Antibody Fv mutations against a Methanospirillum winged helix-turn-helix protein

The target was a winged helix-turn-helix domain-containing protein from Methanospirillum.

Target sequence (residues written without a prefix): MKKAACSTNCVDSAIPAKIPPEVLKPLMTIGGLEGLSNRIMPRNAVLQNVSLFKALSDPFRIKILSMLSVQPLCVCIIRELLEISDTRLSYHLKKLSSMGLIEGSSQGNWIIYELTDLGAKALSLCSEEKKNIRKK

Starting Fv (heavy chain H:, light chain L:, each numbered sequentially): VH: QVQLQQSGAELARPGASVKLSCKASGYISVFIAIQWLKQRPGQGLEWIGAIVPLLDYTKFTQKFKDKATLTADKSSTTAYMQLSSLASEDSAVYYCARTEGLFSAFEYWGQGTTLTVSS VL: QAVVTQESALTTSPGETVTLTCRSSTGAVTDVNHANWVQEKPDHLFTGLIGGTSNRVPGVPARFSGSLIGDKAALIITGAQTEDEAIYFCALGIKGVRVFGGGTKLTVL

Predicted starting complex, target first:
């Protein structure tokens, strides 16, 4: 059957070539991993909010929420931007998901995560640097 | 010891409303959820919904979205469930439980409140 | 409309290992479903045992463990004791809500 080839030179070798089209298409529309990186919460804003979210108590979890506020993502793309082990990423995703802040769903061999309404409320307590927060 | 204290048994007429309470003692964090469950005689547990009081967030199973209203008094750490338009099928024991997140483990339980709806 | 299915009853003996299972009508159970296990003893005494598929609630005896086995969540009681005779409920997170199974009555003879 047809191979799922990455016809747009997917952003680097860390991303599996056969990711689901419902993830790949919107990702490429916003400029791939570089485009996604420019849309998530900046590093300095993450650090400013860590002290306000003692229940989360981890910068990786705040950054994951920020990435998913842009679009649903598969684990491979989240791992690439965080540059952490699969075991550490799985721990953070499980923690956020058990809080109800993100939701995973299976699509074939992929698990796609998205931000929930509760996750959006939790993220809205974060301030990027008050001048740049966009309201919905 | 952390325990949830629920209000006492209720007897109500069809068409009335009732408000059940669940007082959670101890520390409150931003993501604590109060879960509400229904158990009719001889049946298993049924999830009604949950409230995350510090984020003013509620979630319900579709079956209960027009039956139940969840509120909380953050200053007294008390959660409330109002059941409206009572009918005989609303007769049950209602439990609250506290979890450290919306889908986290059921760490603490209330003793249950028996509601009887009869004419 | 998701249905969570458990064995209605199981019988074991003290010292034996018993496995209770939890199946979803919507597909395979994975970690995204947050499998929870709850014990009900007489007089409506509820105790949370497991959350997040495998995470034991503090204070729960080590003989209780949780895992995924095939397409199901599982509660494993290694070395069952007579006090483990109870009803065990599974709850799964499905599409933003919790769905309980019908419960498994465990008899320890």
């Amino acid at each position: 059957m047809k191979k799922a080839a990455c016809s747009t030179n997917c952003v680097d070798s860390a991303i599996p070539a056969k990711i689901p089209p419902e993830v790949l298409k919107p990702l490429m529309t916003i400029g791939g991993l570089e485009g996604l990186s420019n849309r998530i919460m900046p590093r300095n804003a993450v650090l400013q909010n860590v002290s306000l979210f003692k229940a989360l108590s981890d910068p990786f979890r705040i950054k994951i929420l920020s990435m998913l506020s842009v679009q649903p993502l598969c684990v491979c793309i989240i791992r690439e931007l965080l540059e952490i082990s699969d075991t550490r990423l799985s721990y953070h995703l499980k923690k956020l998901s058990s809080m109800g802040l993100i939701e995973g769903s299976s699509q074939g061999n992929w698990i796609i995560y998205e931000l929930t309404d509760l996750g959006a409320k939790a993220l809205s307590l974060c301030s990027e640097e008050k001048k740049n927060i966009r309201k919905k | 010891q952390v325990q949830l204290q629920q209000s006492g048994a209720e007897l109500a007429r069809p068409g009335a409303s009732v408000k059940l309470s669940c007082k959670a003692s101890g520390y409150i964090s931003v993501f604590i959820a109060i879960q509400w469950l229904k158990q009719r005689p001889g049946q298993g547990l049924e999830w009604i919904g949950a409230i995350v009081p510090l984020l003013d967030y509620t979630k319900f199973t579709q079956k209960f979205k027009d039956k139940a209203t969840l509120t909380a008094d953050k200053s007294s750490t008390t959660a409330y469930m109002q059941l409206s338009s009572l009918a005989s099928e609303d007769s049950a024991v209602y439990y609250c439980a506290r979890t450290e997140g919306l889908f986290s483990a059921f760490e603490y339980w209330g003793q249950g409140t028996t509601l009887t709806v009869s004419s | 409309q998701a249905v969570v299915t458990q064995e209605s009853a199981l019988t074991t003996s003290p010292g034996e290992t018993v496995t209770l299972t939890c199946r979803s009508s919507t597909g395979a159970v994975t970690d995204v479903n947050h499998a929870n296990w709850v014990q009900e003893k007489p007089d409506h005494l509820f105790t949370g045992l497991i959350g997040g598929t495998s995470n034991r609630v503090p204070g729960v005896p080590a003989r209780f463990s949780g895992s995924l086995i095939g397409d199901k969540a599982a509660l494993i009681i290694t070395g069952a004791q007579t006090e483990d005779e109870a009803i065990y409920f599974c709850a799964l997170g499905i599409k933003g809500v919790r769905v309980f199974g019908g419960g498994t009555k465990l008899t320890v003879l």

All structures and binding outcomes here were predicted by computation, and none was measured.

Step 1 made H:G101F and L:V32I in the starting design, and predicted affinity was higher. The starting Fv had no reliable pose, but now H:F101 in CDR-H3 lay against S98 and M99, and L:I32 in CDR-L1 met the strand residues G104, S105, I111 and Y113. The larger hydrophobic side chains probably buried more surface, though their contributions could not be separated. This design became the template.

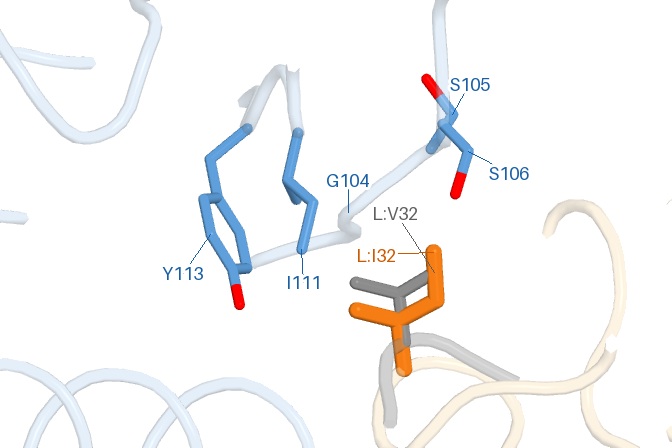
L:V32I near G104, S105, I111 and Y113, with the old side chain gray, the new one orange and target residues blue. Throughout, dashed lines are the polar contacts of just the one model drawn; the text follows the consensus of the predictions, so the two can differ.

Step 2 added H:I32L and L:G93R, which raised predicted affinity. H:32 made no consistent target contact before or after. L:G93 in CDR-L3 had made none either, whereas the arginine formed a salt bridge with E103 and hydrogen-bonded to S97 and to the backbones of S97 and I102. Its reach and positive charge plausibly explained the gain, although it was not tested alone. Both mutations entered the template.

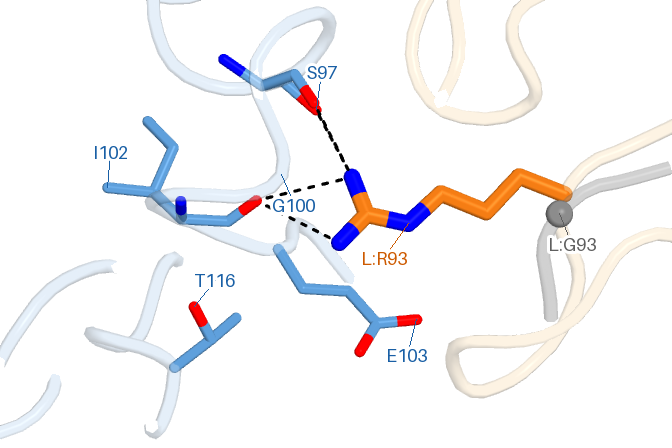
L:G93R with S97, I102 and E103.

Step 3 combined H:L102P with L:H34E. Predicted affinity was far lower, and the Fv could not be placed reliably. H:L102 had rested on G100, while L:H34 had hydrogen-bonded to S97 and touched S98. Proline may have distorted CDR-H3, or glutamate may have been a poor substitute for the histidine ring.

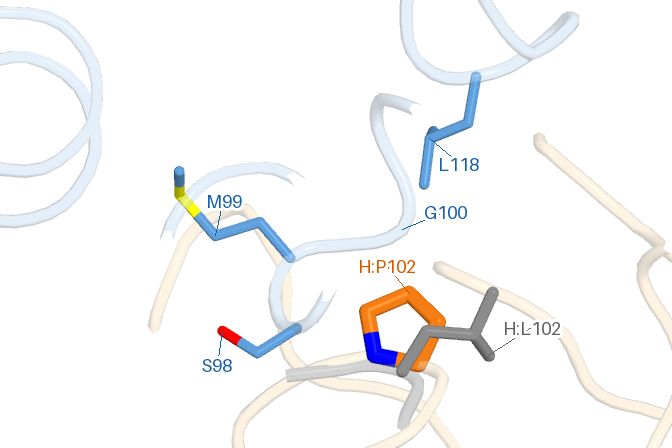
H:L102P beside S98, M99, G100 and L118.

In step 4, H:V30L and H:Y57V gave much lower predicted affinity, with no dependable pose. In the template, H:V30 contacted Q48 and L52 and made a backbone hydrogen bond to S51, and H:Y57 lay against D117 and L118. Leucine might have crowded the first site, and valine might have been too short for the second.

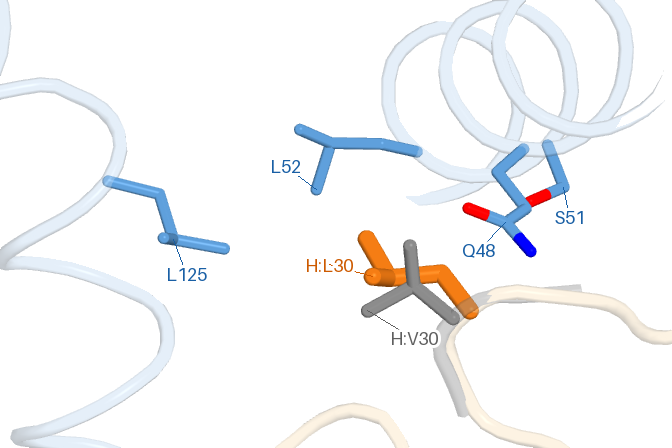
H:V30L laid onto the template's pose, near Q48, S51 and L52.

Step 5 tried H:L102F alone, and predicted affinity fell. The leucine had packed against G100, but the phenylalanine only grazed S98, M99 and G100. The rigid ring apparently fitted this spot less well despite its larger surface.

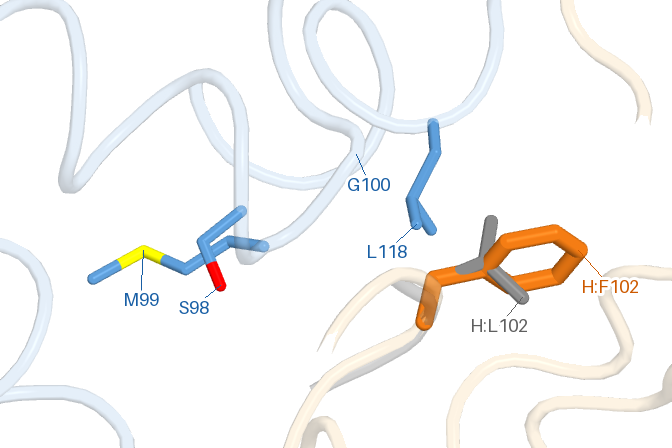
H:L102F with S98, M99, G100 and L118.

Step 6 paired H:V30I with L:G96E and lowered predicted affinity. H:I30 kept the S51 hydrogen bond and the L52 contact but lost Q48. L:E96 touched T116, but it lacked the glycine's backbone hydrogen bond to E103 and put a negative charge beside that glutamate. E103 also lost its salt bridge with L:R93 and its hydrogen bond to the L:K95 backbone, so repulsion was a likely contributor.

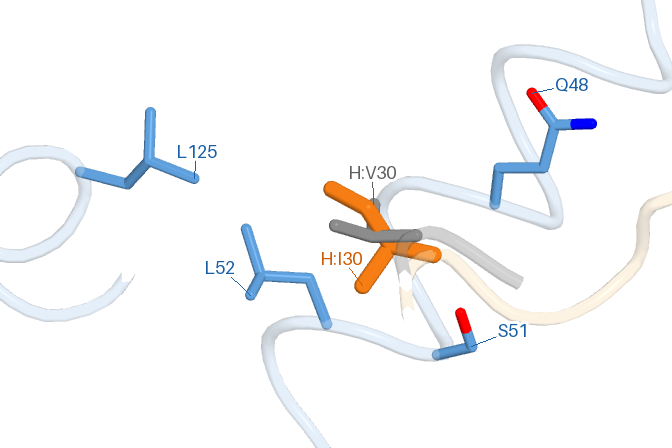
H:V30I near Q48, S51 and L52.

With H:F101M and H:F103W in step 7, predicted affinity was lower. H:M101 retained S98 and M99 but lost K95, and H:W103 kept its packing and backbone hydrogen bond with S98 but lost G100. Elsewhere, new contacts formed with M99 and G104, while others with L47, D117 and the S97 backbone disappeared. Phenylalanine seemed the better shape at one or both positions.

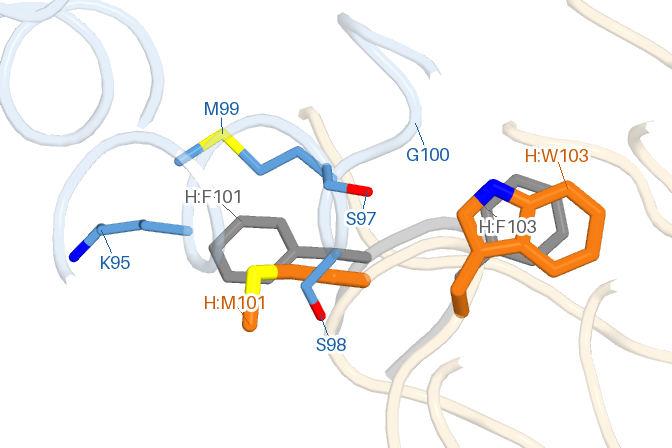
H:F101M and H:F103W beside K95, S98, M99 and G100.

Step 8 made the single mutation H:F103Y, which reduced predicted affinity. The tyrosine only brushed S98, M99 and G100, and the backbone-to-backbone hydrogen bond with S98 was gone. The pose shifted, bringing H:Q1 to N38 and H:Y27 to I40 and M41, while H:I28 left L47 and H:F31 left A55 and L101. The site probably could not accommodate the added hydroxyl.

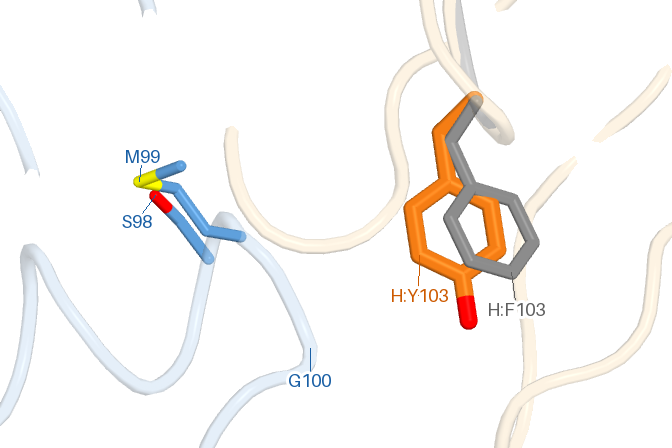
H:F103Y near S98, M99 and G100, with the template laid onto the new pose.

Step 9 introduced L:R93Q and L:G96Q, and predicted affinity came out lower. L:Q93 hardly reached E103 and made neither the arginine's salt bridge nor its hydrogen bonds, as might be expected of a shorter, neutral side chain. L:Q96 contacted E103 and T116 but lost the backbone hydrogen bond to E103. Either loss could have mattered.

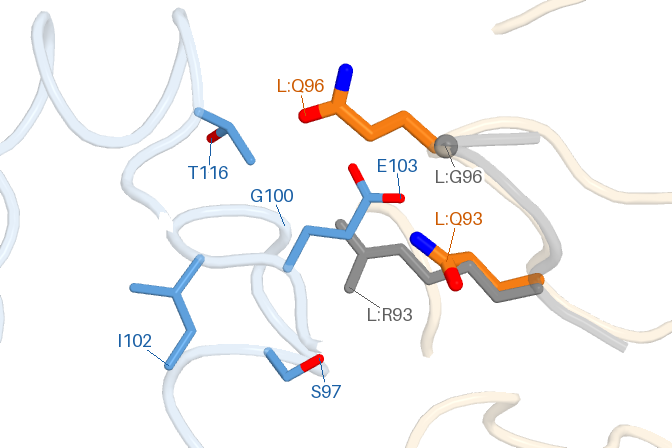
L:R93Q and L:G96Q with S97, I102, E103 and T116.

In step 10, H:S104N and L:G52Q sharply lowered predicted affinity and left the pose uncertain. H:S104 had only skimmed S98, and L:G52 had no stable target contact, so the contacts did not explain the drop. One of the larger side chains may have lacked room.

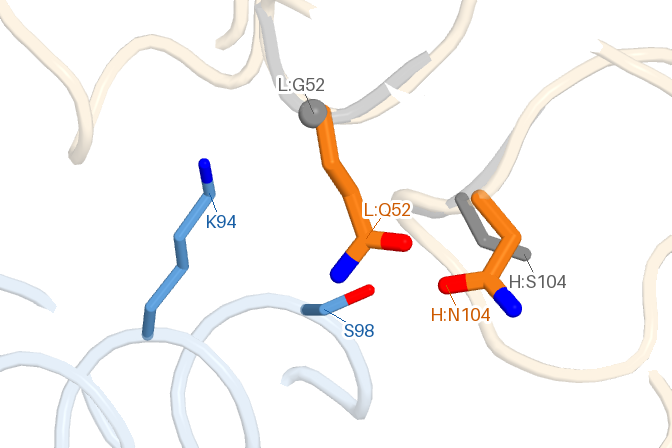
H:S104N and L:G52Q laid onto the template's pose, near K94 and S98.

Step 11 brought H:L102P and L:R93Q together. Predicted affinity was far lower, and no convincing pose emerged. The pair removed both the leucine that sat on G100 and the arginine that linked S97, I102 and E103. Both proline variants had lost their pose, which suggested that CDR-H3 tolerated it poorly, though each carried a second mutation.

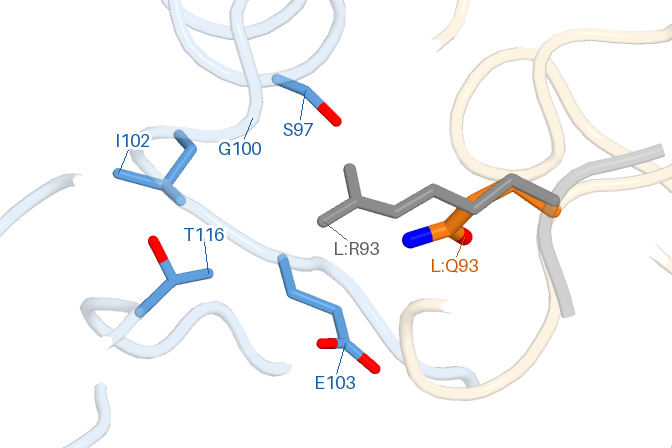
L:R93Q beside S97, I102 and E103.

Step 12 made H:I28Y and H:Y57K, and predicted affinity dropped steeply, with no trustworthy pose. H:I28 had touched L47, and H:Y57 had covered D117 and L118. Any attraction between lysine and D117 did not rescue the design. As in step 4, losing the H:Y57 ring may have been costly, but the added bulk at H:28 could also have been responsible.

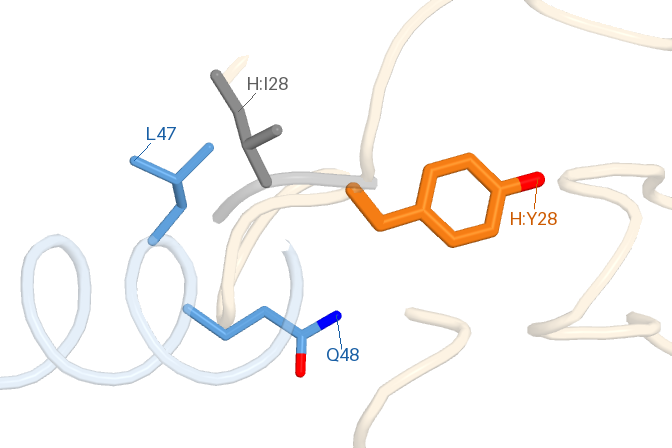
H:I28Y laid onto the template's pose, near L47 and Q48.

Step 13 tried H:S29P alone, and predicted affinity was higher. The serine had made glancing contact with S51, and the proline made equally faint contact with L47, while H:Y27 replaced H:I28 against L47. Because proline restricts the backbone, the benefit probably came from shaping CDR-H1 more than from direct contact. This design became the template.

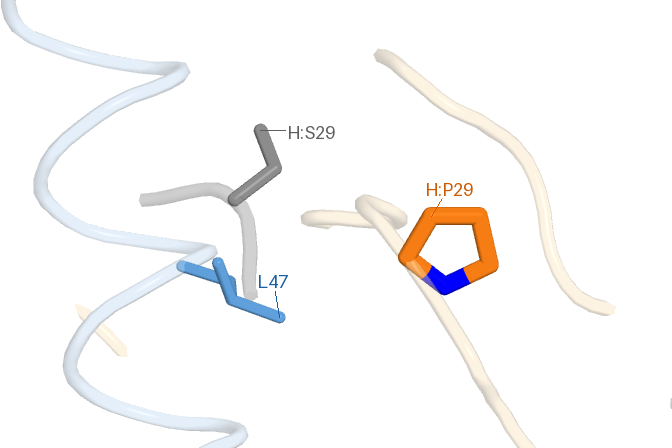
H:S29P near L47, with the earlier binder laid onto the new pose.

Step 14 combined H:F101H with L:H34Y, for a far lower predicted affinity. H:F101 had contacted A55, K95 and M99, of which the smaller, more polar histidine kept only M99. L:Y34 still touched S98 but lost the packing and hydrogen bond with S97. H:Y27 also left L47, while H:I28 reached N44. Both mutations appeared to loosen the hold on the helix ending at M99.

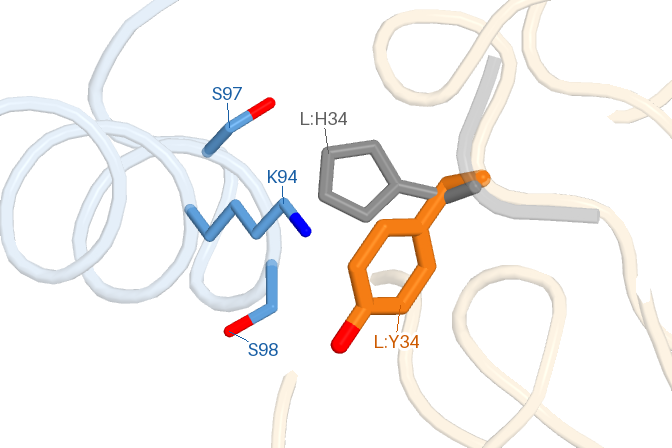
L:H34Y with K94, S97 and S98.

In step 15, H:S104G left predicted affinity about the same. Serine and glycine both only grazed S98, suggesting that the hydroxyl contributed little. L:D31 lost its packing and salt bridge with K94 at no clear net cost. The template was kept.

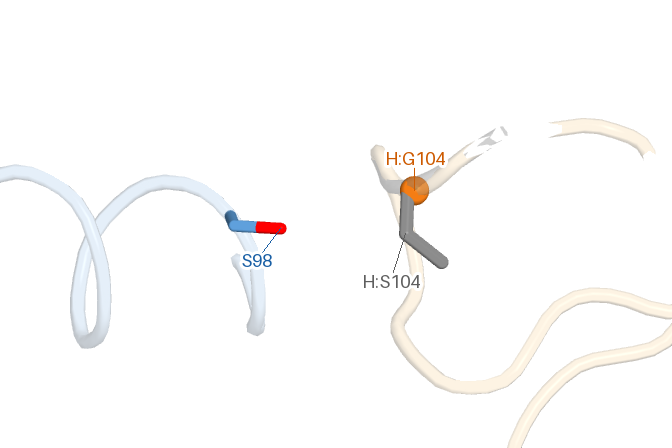
H:S104G beside S98.

The best design came from step 13 and carried H:S29P, H:I32L, H:G101F, L:V32I and L:G93R. Its predicted affinity was far higher than that of the start, and its interface was modelled with moderate confidence.

Final Fv: VH: QVQLQQSGAELARPGASVKLSCKASGYIPVFLAIQWLKQRPGQGLEWIGAIVPLLDYTKFTQKFKDKATLTADKSSTTAYMQLSSLASEDSAVYYCARTEFLFSAFEYWGQGTTLTVSS VL: QAVVTQESALTTSPGETVTLTCRSSTGAVTDINHANWVQEKPDHLFTGLIGGTSNRVPGVPARFSGSLIGDKAALIITGAQTEDEAIYFCALRIKGVRVFGGGTKLTVL

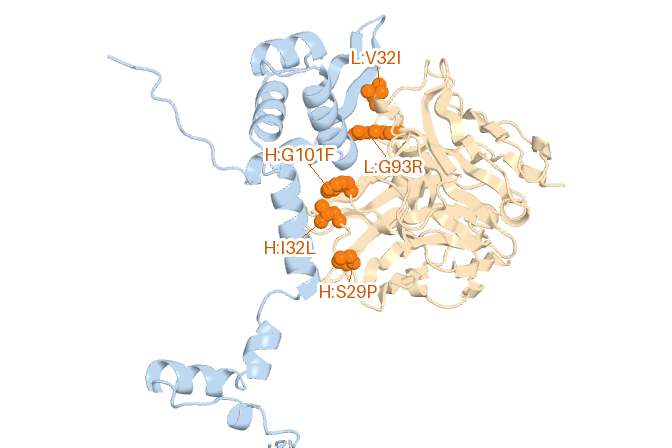
The final complex, with the target pale blue, the binder pale orange and side chains that differ from the start as orange spheres.

Overall, the predictions favored a close hydrophobic fit around the target's K95 to G100 stretch, with phenylalanine at H:101 and H:103 and leucine at H:102. Beside it, they favored histidine at L:34 for S97, arginine at L:93 to link S97, I102 and E103, glycine at L:96, and isoleucine at L:32 against the strands. A second patch used H:Y27, H:L32, H:L54, H:L55 and H:Y57 to cover L47, L52 and L118 with aromatic and aliphatic side chains, with H:P29 probably setting the shape of CDR-H1.

Single mutations argued against phenylalanine at H:102 and tyrosine at H:103. Paired mutations, which gave less certain evidence, argued against proline at H:102, an acidic residue near E103, and replacing H:V30, H:Y57, H:F101, L:H34 or L:R93. They also favored keeping H:104 and L:52 small.